A tryptophan on a long helix is the most distinctive residue of this site, which lies on an ArsR family transcriptional regulator from Pseudomonadota. The helix also carries aliphatic side chains and several glutamates, and beside it lies a largely hydrophobic patch formed by neighbouring parts of the fold. All structures and changes in binding described here were computed from modelled interfaces, and none was measured.

Target sequence: MPNADDPLSTIFAALADPTRRAILARLSESDAPVSELARPFDISAPAISRHLRVLADAGLIEREINARWRICHLRPGALRDAHGWLETYRQLWEGNLDRLVAFVEQTESETAVTHRKKGTKS

Starting binder, a 72-residue minibinder: SAAAIVAQFAALLAVRRLIDRIFPPSPEERRRRRRRNEGRIRRMERLAGRFPELPPEVRAEFERLARALRRS

Predicted structure:
Amino acid sequence: MPNADDPLSTIFAALADPTRRAILARLSESDAPVSELARPFDISAPAISRHLRVLADAGLIEREINARWRICHLRPGALRDAHGWLETYRQLWEGNLDRLVAFVEQTESETAVTHRKKGTKS
Amino acid sequence: SAAAIVAQFAALLAVRRLIDRIFPPSPEERRRRRRRNEGRIRRMERLAGRFPELPPEVRAEFERLARALRRS
Repeated sequence: MPNADDPLSTIFAALADPTRRAILARLSESDAPVSELARPFDISAPAISRHLRVLADAGLIEREINARWRICHLRPGALRDAHGWLETYRQLWEGNLDRLVAFVEQTESETAVTHRKKGTKS
Repeated sequence: SAAAIVAQFAALLAVRRLIDRIFPPSPEERRRRRRRNEGRIRRMERLAGRFPELPPEVRAEFERLARALRRS
């Protein structure tokens, strides 16, 4: 998984940040200028520019260079690739959660058995 | 660790929600997901509500995950 040159790893690294996910969610509604993308987060122009650069490098967005206003567009292909990977490994992730739940249920069962024993009250 | 499993799963659900906004699932797919998750949700909710020795932080995590799965 952690190959530095792996395009899928680059996509997931970009998606790990909640601000970048919120930017992508906004762009899923419509294209937007950089100033509009920055507004909900109350962050500086350099800070939003860094997020947009990471997203663009991952292939998740595209920016118009020649426009009077810098407009960002969602590029859904990279997200489609991330989706495919998540679905391929869905059983693994669900299995991990199911194993945790089963472990807690076993602990509950063992606790109930302990409570029924007449142990050392005396 | 239980915290790592929960955090990892929560992150995956956040990405899934983003993908669903862009590639909305069909009604049939929504029903399949709901059926697949229904047992899982009920088990976590039962443990959170009816296992008094459950550590409070694990109880909070199970409640959070169950809510997230109902929304996914």

The binder began with three helices. Helix 1 ran from the target's L100 past W93 to the patch around L15, L24 and L79. Helix 2 set arginines against the target's E94, D98, E105 and E108, while helix 3 touched L97, L100 and V104. Each trial mutated the binder and was compared with the baseline, the best design up to that point.

With V15A in trial 1, the binder appeared to bind far less tightly in the model. Its V15, in helix 1, had rested against the target's L15 and L86, and the alanine variant could not be placed reliably. Removing two methyl groups probably left too little side chain to fill the space between those leucines.

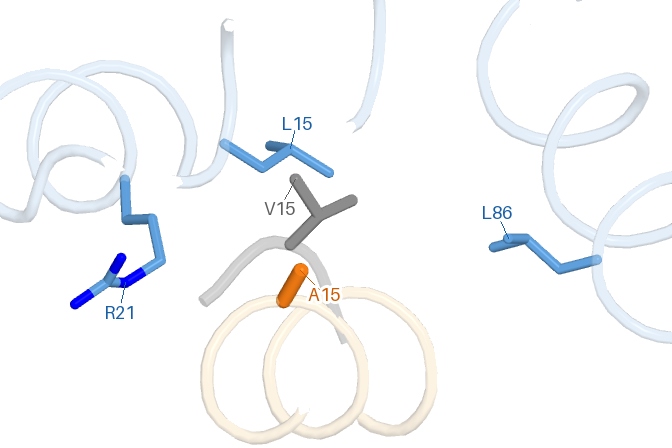
V15A near the target's L15, R21 and L86, with the old side chain gray, the new one orange and target residues blue. Dashes in these pictures mark polar contacts in a single prediction; the discussion ignores those that don't recur across predictions.

With F23L in trial 2, predicted affinity stayed about where it was. In the loop after helix 1, the binder's phenylalanine had covered the target's P76, L79 and R80. Leucine gave up P76 but kept the others, suggesting that a smaller hydrophobe could do much the same job. The baseline kept F23.

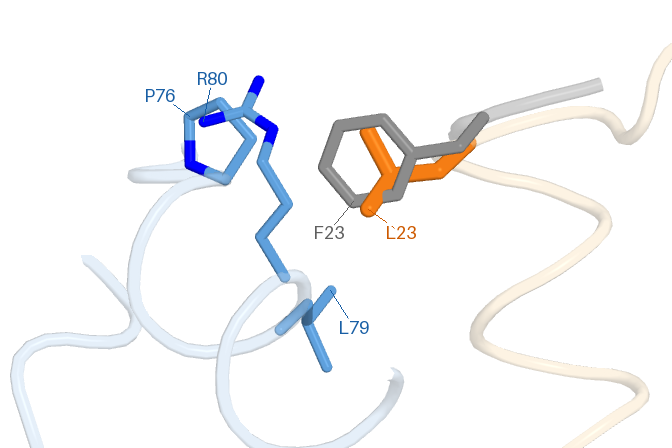
F23L beside the target's P76, L79 and R80.

The complex bearing R43Q in trial 3 was likely looser than the baseline's. The binder's R43, in helix 2, had lain across the target's V101 and formed a salt bridge with E105. No dependable arrangement emerged for the variant, but glutamine is shorter and neutral, so lost reach and charge were plausible causes.

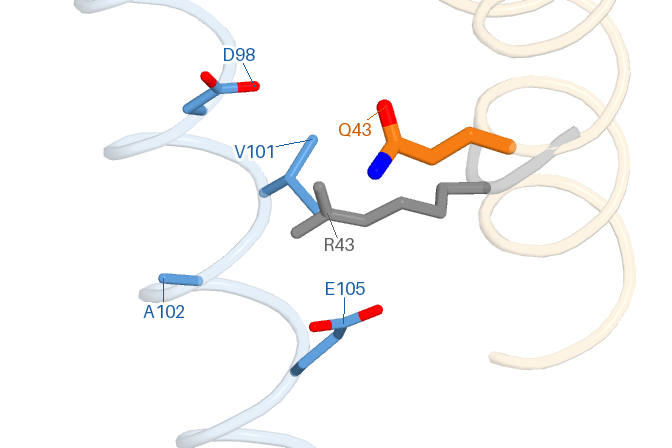
R43Q with the target's V101 and E105.

Trial 4 combined L12A, E29Q, M44I and L69F, and the binder was predicted to bind much less tightly. Its L12 had contacted the target's L86 and W93, and its M44 had met L97 and V101; the other mutated residues had no lasting contacts. The variant's position was uncertain. Lost hydrophobic bulk beside W93 was a reasonable suspect, though untested alone.

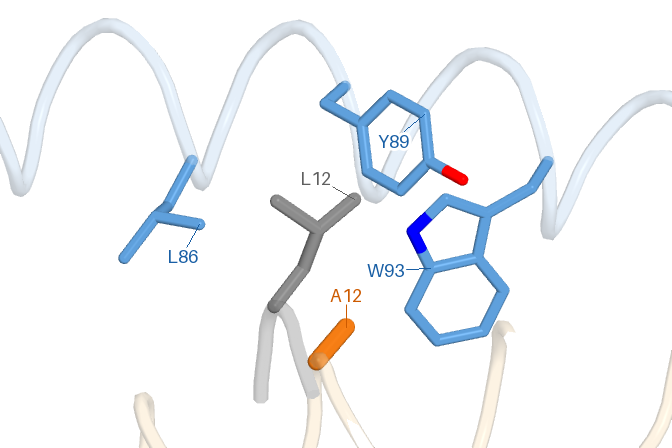
L12A near the target's L86, Y89 and W93.

With I5L, V15T, L18F and R46N in trial 5, computed affinity fell sharply. The original residues had met, respectively, the target's N96, L15 and L86, L24 and A25, and E108. The model found no convincing placement. Threonine brought a hydroxyl into a greasy spot and asparagine could not preserve a salt bridge, but these effects were inseparable from the rest.

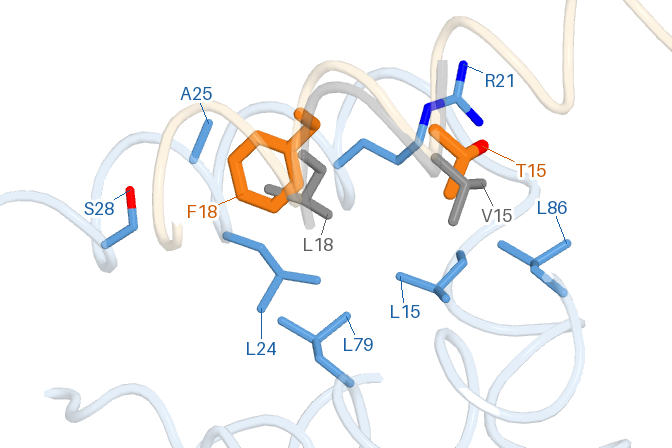
L18F and V15T near the target's L15, L24, A25 and L86, with the variant laid onto the earlier design's pose.

The complex bearing F23V, R36Y, L47Q and F51W in trial 6 was likely far looser. The binder's F23 had covered the target's P76, L79 and R80, and its R36 had paired with E94 despite lying close to the positive R90. Its L47 and F51 had shared the target's V104. With no trustworthy structure, the loss could not be assigned among these disturbed regions.

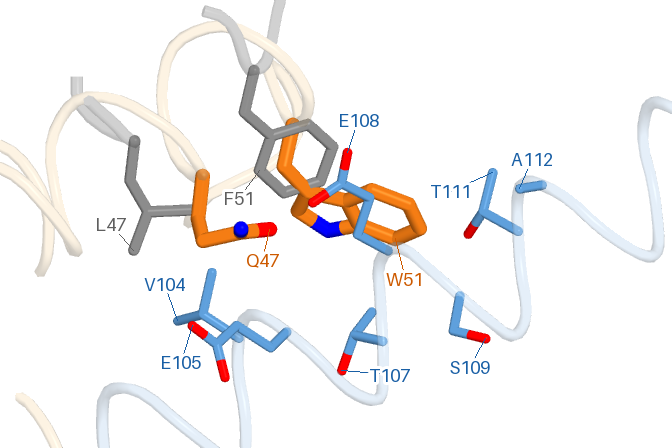
F51W and L47Q along the target's V104, E105, T107, E108 and T111.

With A11N in trial 7, the binder appeared to bind more tightly in the model. The helix 1 alanine had made no lasting contact, whereas asparagine hydrogen-bonded to the target's R21. Its amide oxygen is a natural acceptor for arginine, which may have outweighed losing the binder's V15 contact with L86 and its E53 hydrogen bond to H115. A11N entered the baseline.

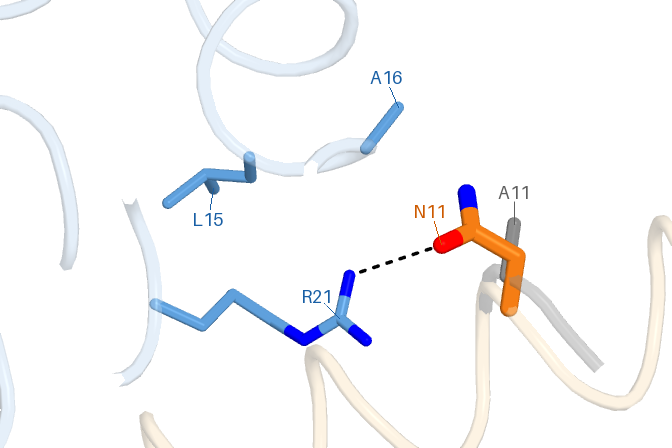
A11N beside the target's L15, A16 and R21.

With N11A, L12I, I19V and A48L in trial 8, predicted affinity dropped steeply. The reversion removed the group that had bonded to the target's R21. The binder's L12 had lain on W93 and its I19 on A82 and H83, while its A48 had no regular partner. The variant could not be positioned reliably; undoing A11N probably contributed, but the reshaped hydrophobes may have too.

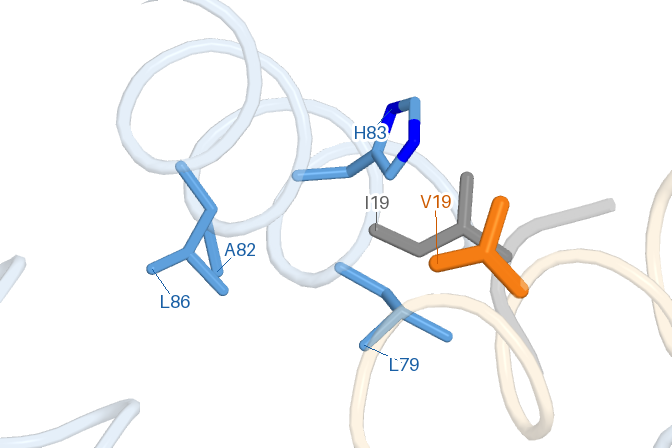
I19V near the target's L79, A82, H83 and L86.

The complex bearing I19L in trial 9 was likely much looser. In helix 1, isoleucine had fitted against the target's A82 and H83; leucine kept H83 but traded A82 for L79. Since these side chains are isomers, the result suggested that exact shape mattered here, although the modest shift in contacts hardly explained so large a loss.

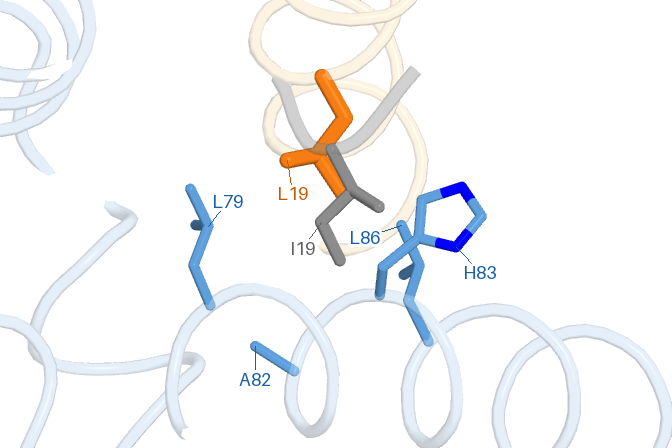
I19L among the target's L79, A82, H83 and L86.

Trial 10 introduced L18W, E29K, R43Y and F51H, and modelled binding was far weaker. The binder's L18 had nestled against the target's R21, L24 and A25, where tryptophan may have been too bulky. Its R43 had paired with E105, and its F51 had spanned V104 to T111. Replacing the binder's E29 removed a negative charge near the target's E87, but the variant's placement was too uncertain to reveal any benefit.

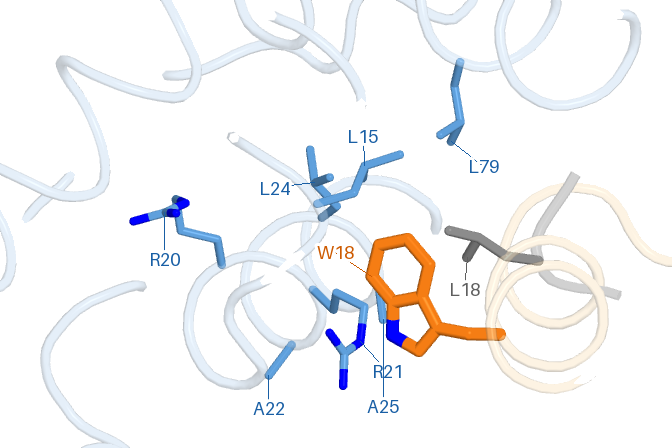
L18W near the target's R21, L24 and A25.

With F9Q in trial 11, computed affinity fell. The binder's helix 1 phenylalanine had touched the target's W93, E94 and L97, while glutamine reached only L97. The binder's L13 and R16 picked up contacts with W93, but apparently could not substitute for a broad ring against the tryptophan.

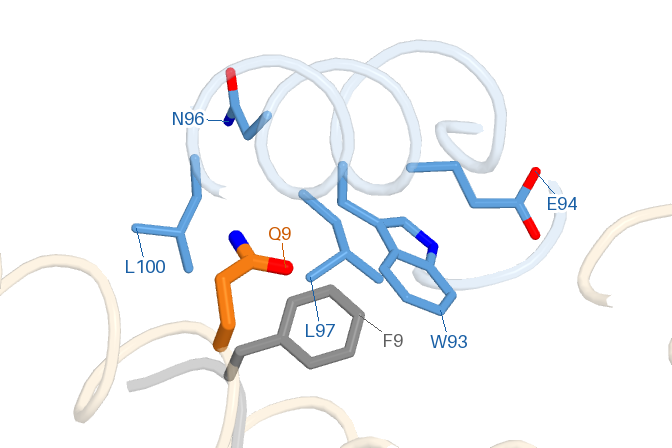
F9Q with the target's W93, E94 and L97.

The complex bearing R43H, R46K, R50M and L54I in trial 12 was likely far looser. Histidine stayed on the target's V101 but exchanged the E105 salt bridge for a hydrogen bond. Neither lysine nor methionine held on to E108, though isoleucine now touched it, and the binder's F51 left V104. Losing the ion pairs along helix 2 was a plausible explanation, with no single mutation isolated.

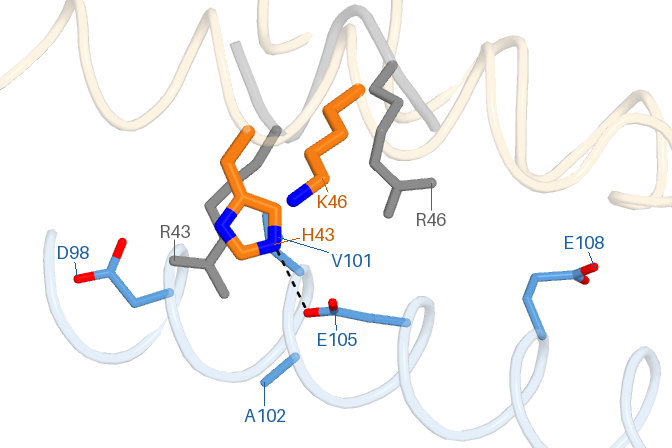
R43H and R46K facing the target's V101, E105 and E108.

With F9R, R16H, I19S and F62L in trial 13, the binder was expected to bind much less tightly. Arginine still reached the target's W93 and L97. Histidine replaced a salt bridge to E87 with contacts to L86 and R90, serine hydrogen-bonded to H83 but left A82, and leucine only grazed V104. The new hydrogen bonds apparently did not repay the lost packing and ion pairs, including the binder's R46 link to E108.

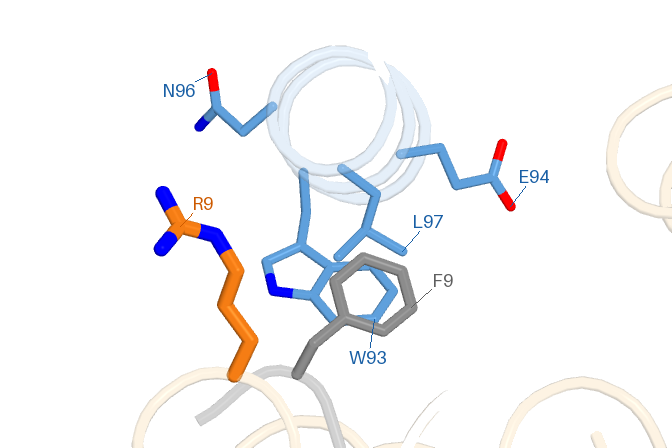
F9R beside the target's W93, E94 and L97.

With F9L in trial 14, predicted affinity declined. Like glutamine, leucine kept the target's L97 but lost W93 and E94, and the binder's I5 and F62 also slipped off L100 and V104. Hydrophobicity alone therefore seemed insufficient at position 9, pointing to the size and flat face of phenylalanine.

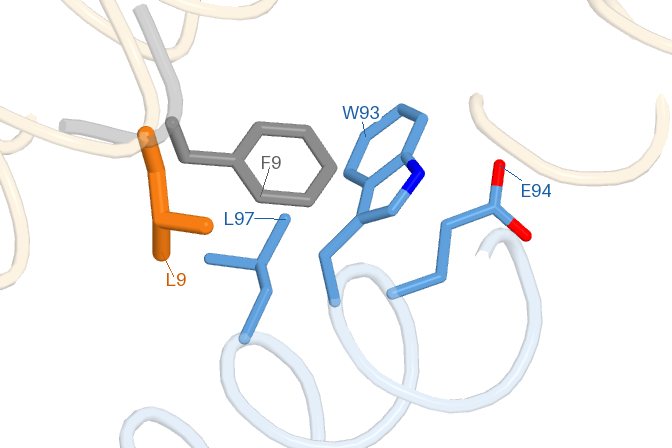
F9L against the target's W93, E94 and L97.

The complex bearing F9M, E29S, R43L and E53L in trial 15 was likely much looser. Methionine retained the target's W93 and L97, serine removed the like-charge pairing with E87, and L53 stayed on T111. The binder's L43 touched V101 and E105 but could form no salt bridge. Its R46 also lost E108 and its L12 lost W93, so the damage may have been spread widely.

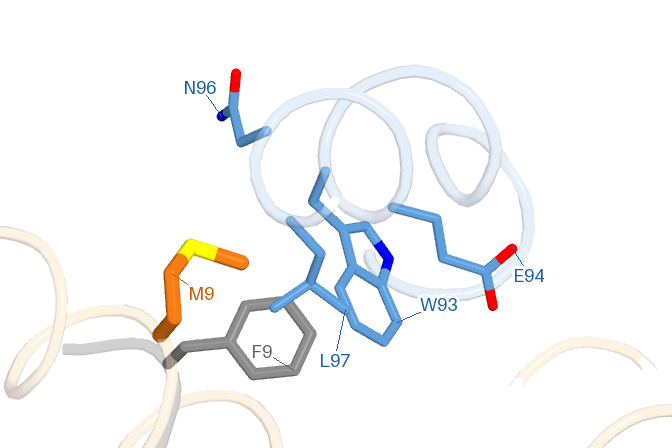
F9M near the target's W93, E94 and L97.

With R40G in trial 16, the binder appeared to bind far less tightly in the model. This helix 2 arginine had formed salt bridges with the target's E94 and D98, and the variant had no reliable placement. Glycine removed those bridges and also tends to destabilize helices, so either effect could have been responsible.

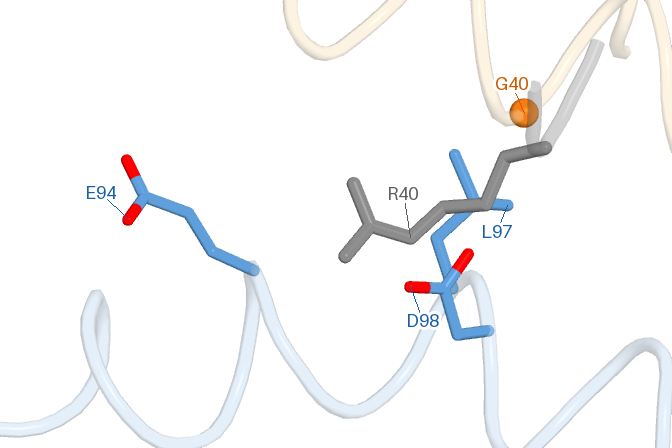
R40G opposite the target's E94, L97 and D98.

With L13Y in trial 17, computed affinity rose. The helix 1 leucine had no persistent partner, whereas tyrosine lay against the target's W93 and E94 and hydrogen-bonded to E94. A ring tipped with a hydroxyl seemed well suited to a tryptophan beside a carboxylate. The binder's L54 also settled onto V104, while its I5 left L100 and its F51 left T111. L13Y joined A11N in the baseline.

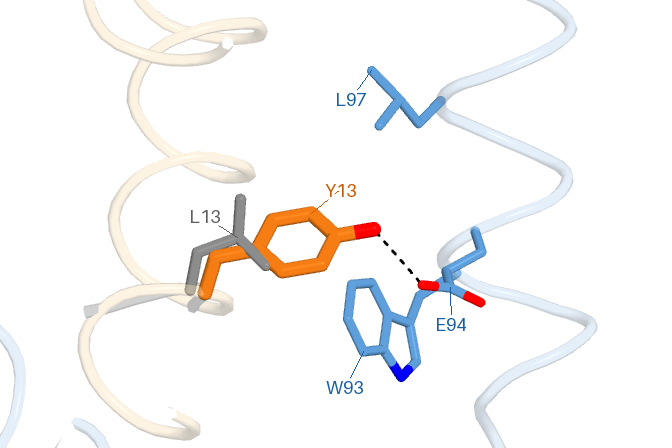
L13Y with the target's W93, E94 and L97.

The complex bearing I22M, F23L, F51Y and L54W in trial 18 was likely far looser. Methionine kept the target's S28, L74 and L79, tyrosine kept E108, and tryptophan stayed on V104 while adding a hydrogen bond to E108. The binder's L23, however, merely brushed R80, and its R21 lost a hydrogen bond to the A25 backbone. F23L alone had been neutral on an earlier baseline, so the contacts offered only a partial explanation.

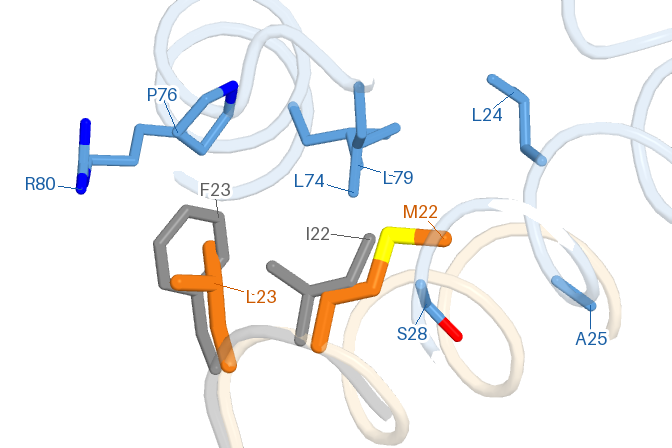
I22M and F23L near the target's S28, L74, P76, L79 and R80.

With V6L, V15I, R16S and L65V in trial 19, the binder was predicted to bind more tightly. In helix 1, leucine rested on the target's L100, which valine had only skimmed, and isoleucine added F12 to the existing L15 contact. Serine hydrogen-bonded to R90, replacing an arginine that by then only grazed the surface. In helix 3, valine largely withdrew from L97. Fuller packing in helix 1 may have driven the gain, but no mutation was isolated, and all were carried forward.

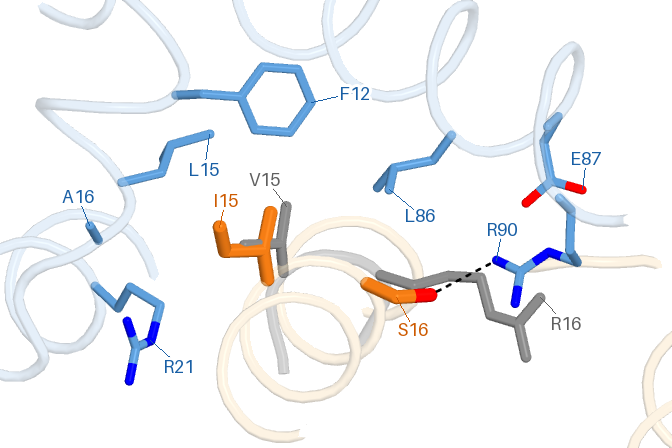
V15I and R16S with the target's F12, L15 and R90.

The best design thus carried V6L, A11N, L13Y, V15I, R16S and L65V. It was predicted to bind far more tightly than the start, with a confidently modelled interface.

Final binder: SAAAILAQFANLYAISRLIDRIFPPSPEERRRRRRRNEGRIRRMERLAGRFPELPPEVRAEFERVARALRRS

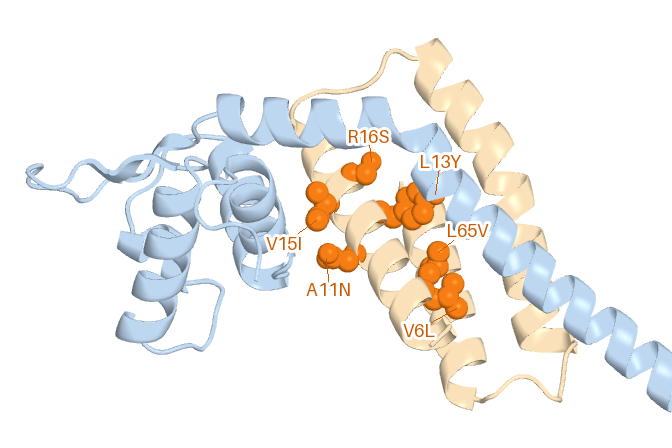
The whole final complex, with the target pale blue, the binder pale orange and side chains that differ from the start as orange spheres.

The predictions favored aromatic cover around the target's W93 and L97: phenylalanine at binder position 9 and tyrosine at 13, the latter also bonding to E94, with L12 alongside. On the hydrophobic patch they favored well-fitted aliphatic side chains, with valine or isoleucine at 15 against the target's L15 and isoleucine at 19 against A82 and H83. Position 23 accepted leucine when changed alone. Asparagine at 11 helped, although its bond to the target's R21 was not among the final contacts.

Along the target's acidic stretch, the predictions favored arginines at binder positions 40 and 43, facing E94, D98 and E105. The binder's R46 against E108, and its L47 and F51 over V104, were also retained, though tested only in groups. The changes to avoid were shrinking position 15, swapping isoleucine for leucine at 19, removing the ring at 9 and giving up those helix 2 salt bridges. The clearest predicted gains came from giving unengaged helix 1 positions a side chain matched to the nearby target residue, while leaving the established contacts' residues in place.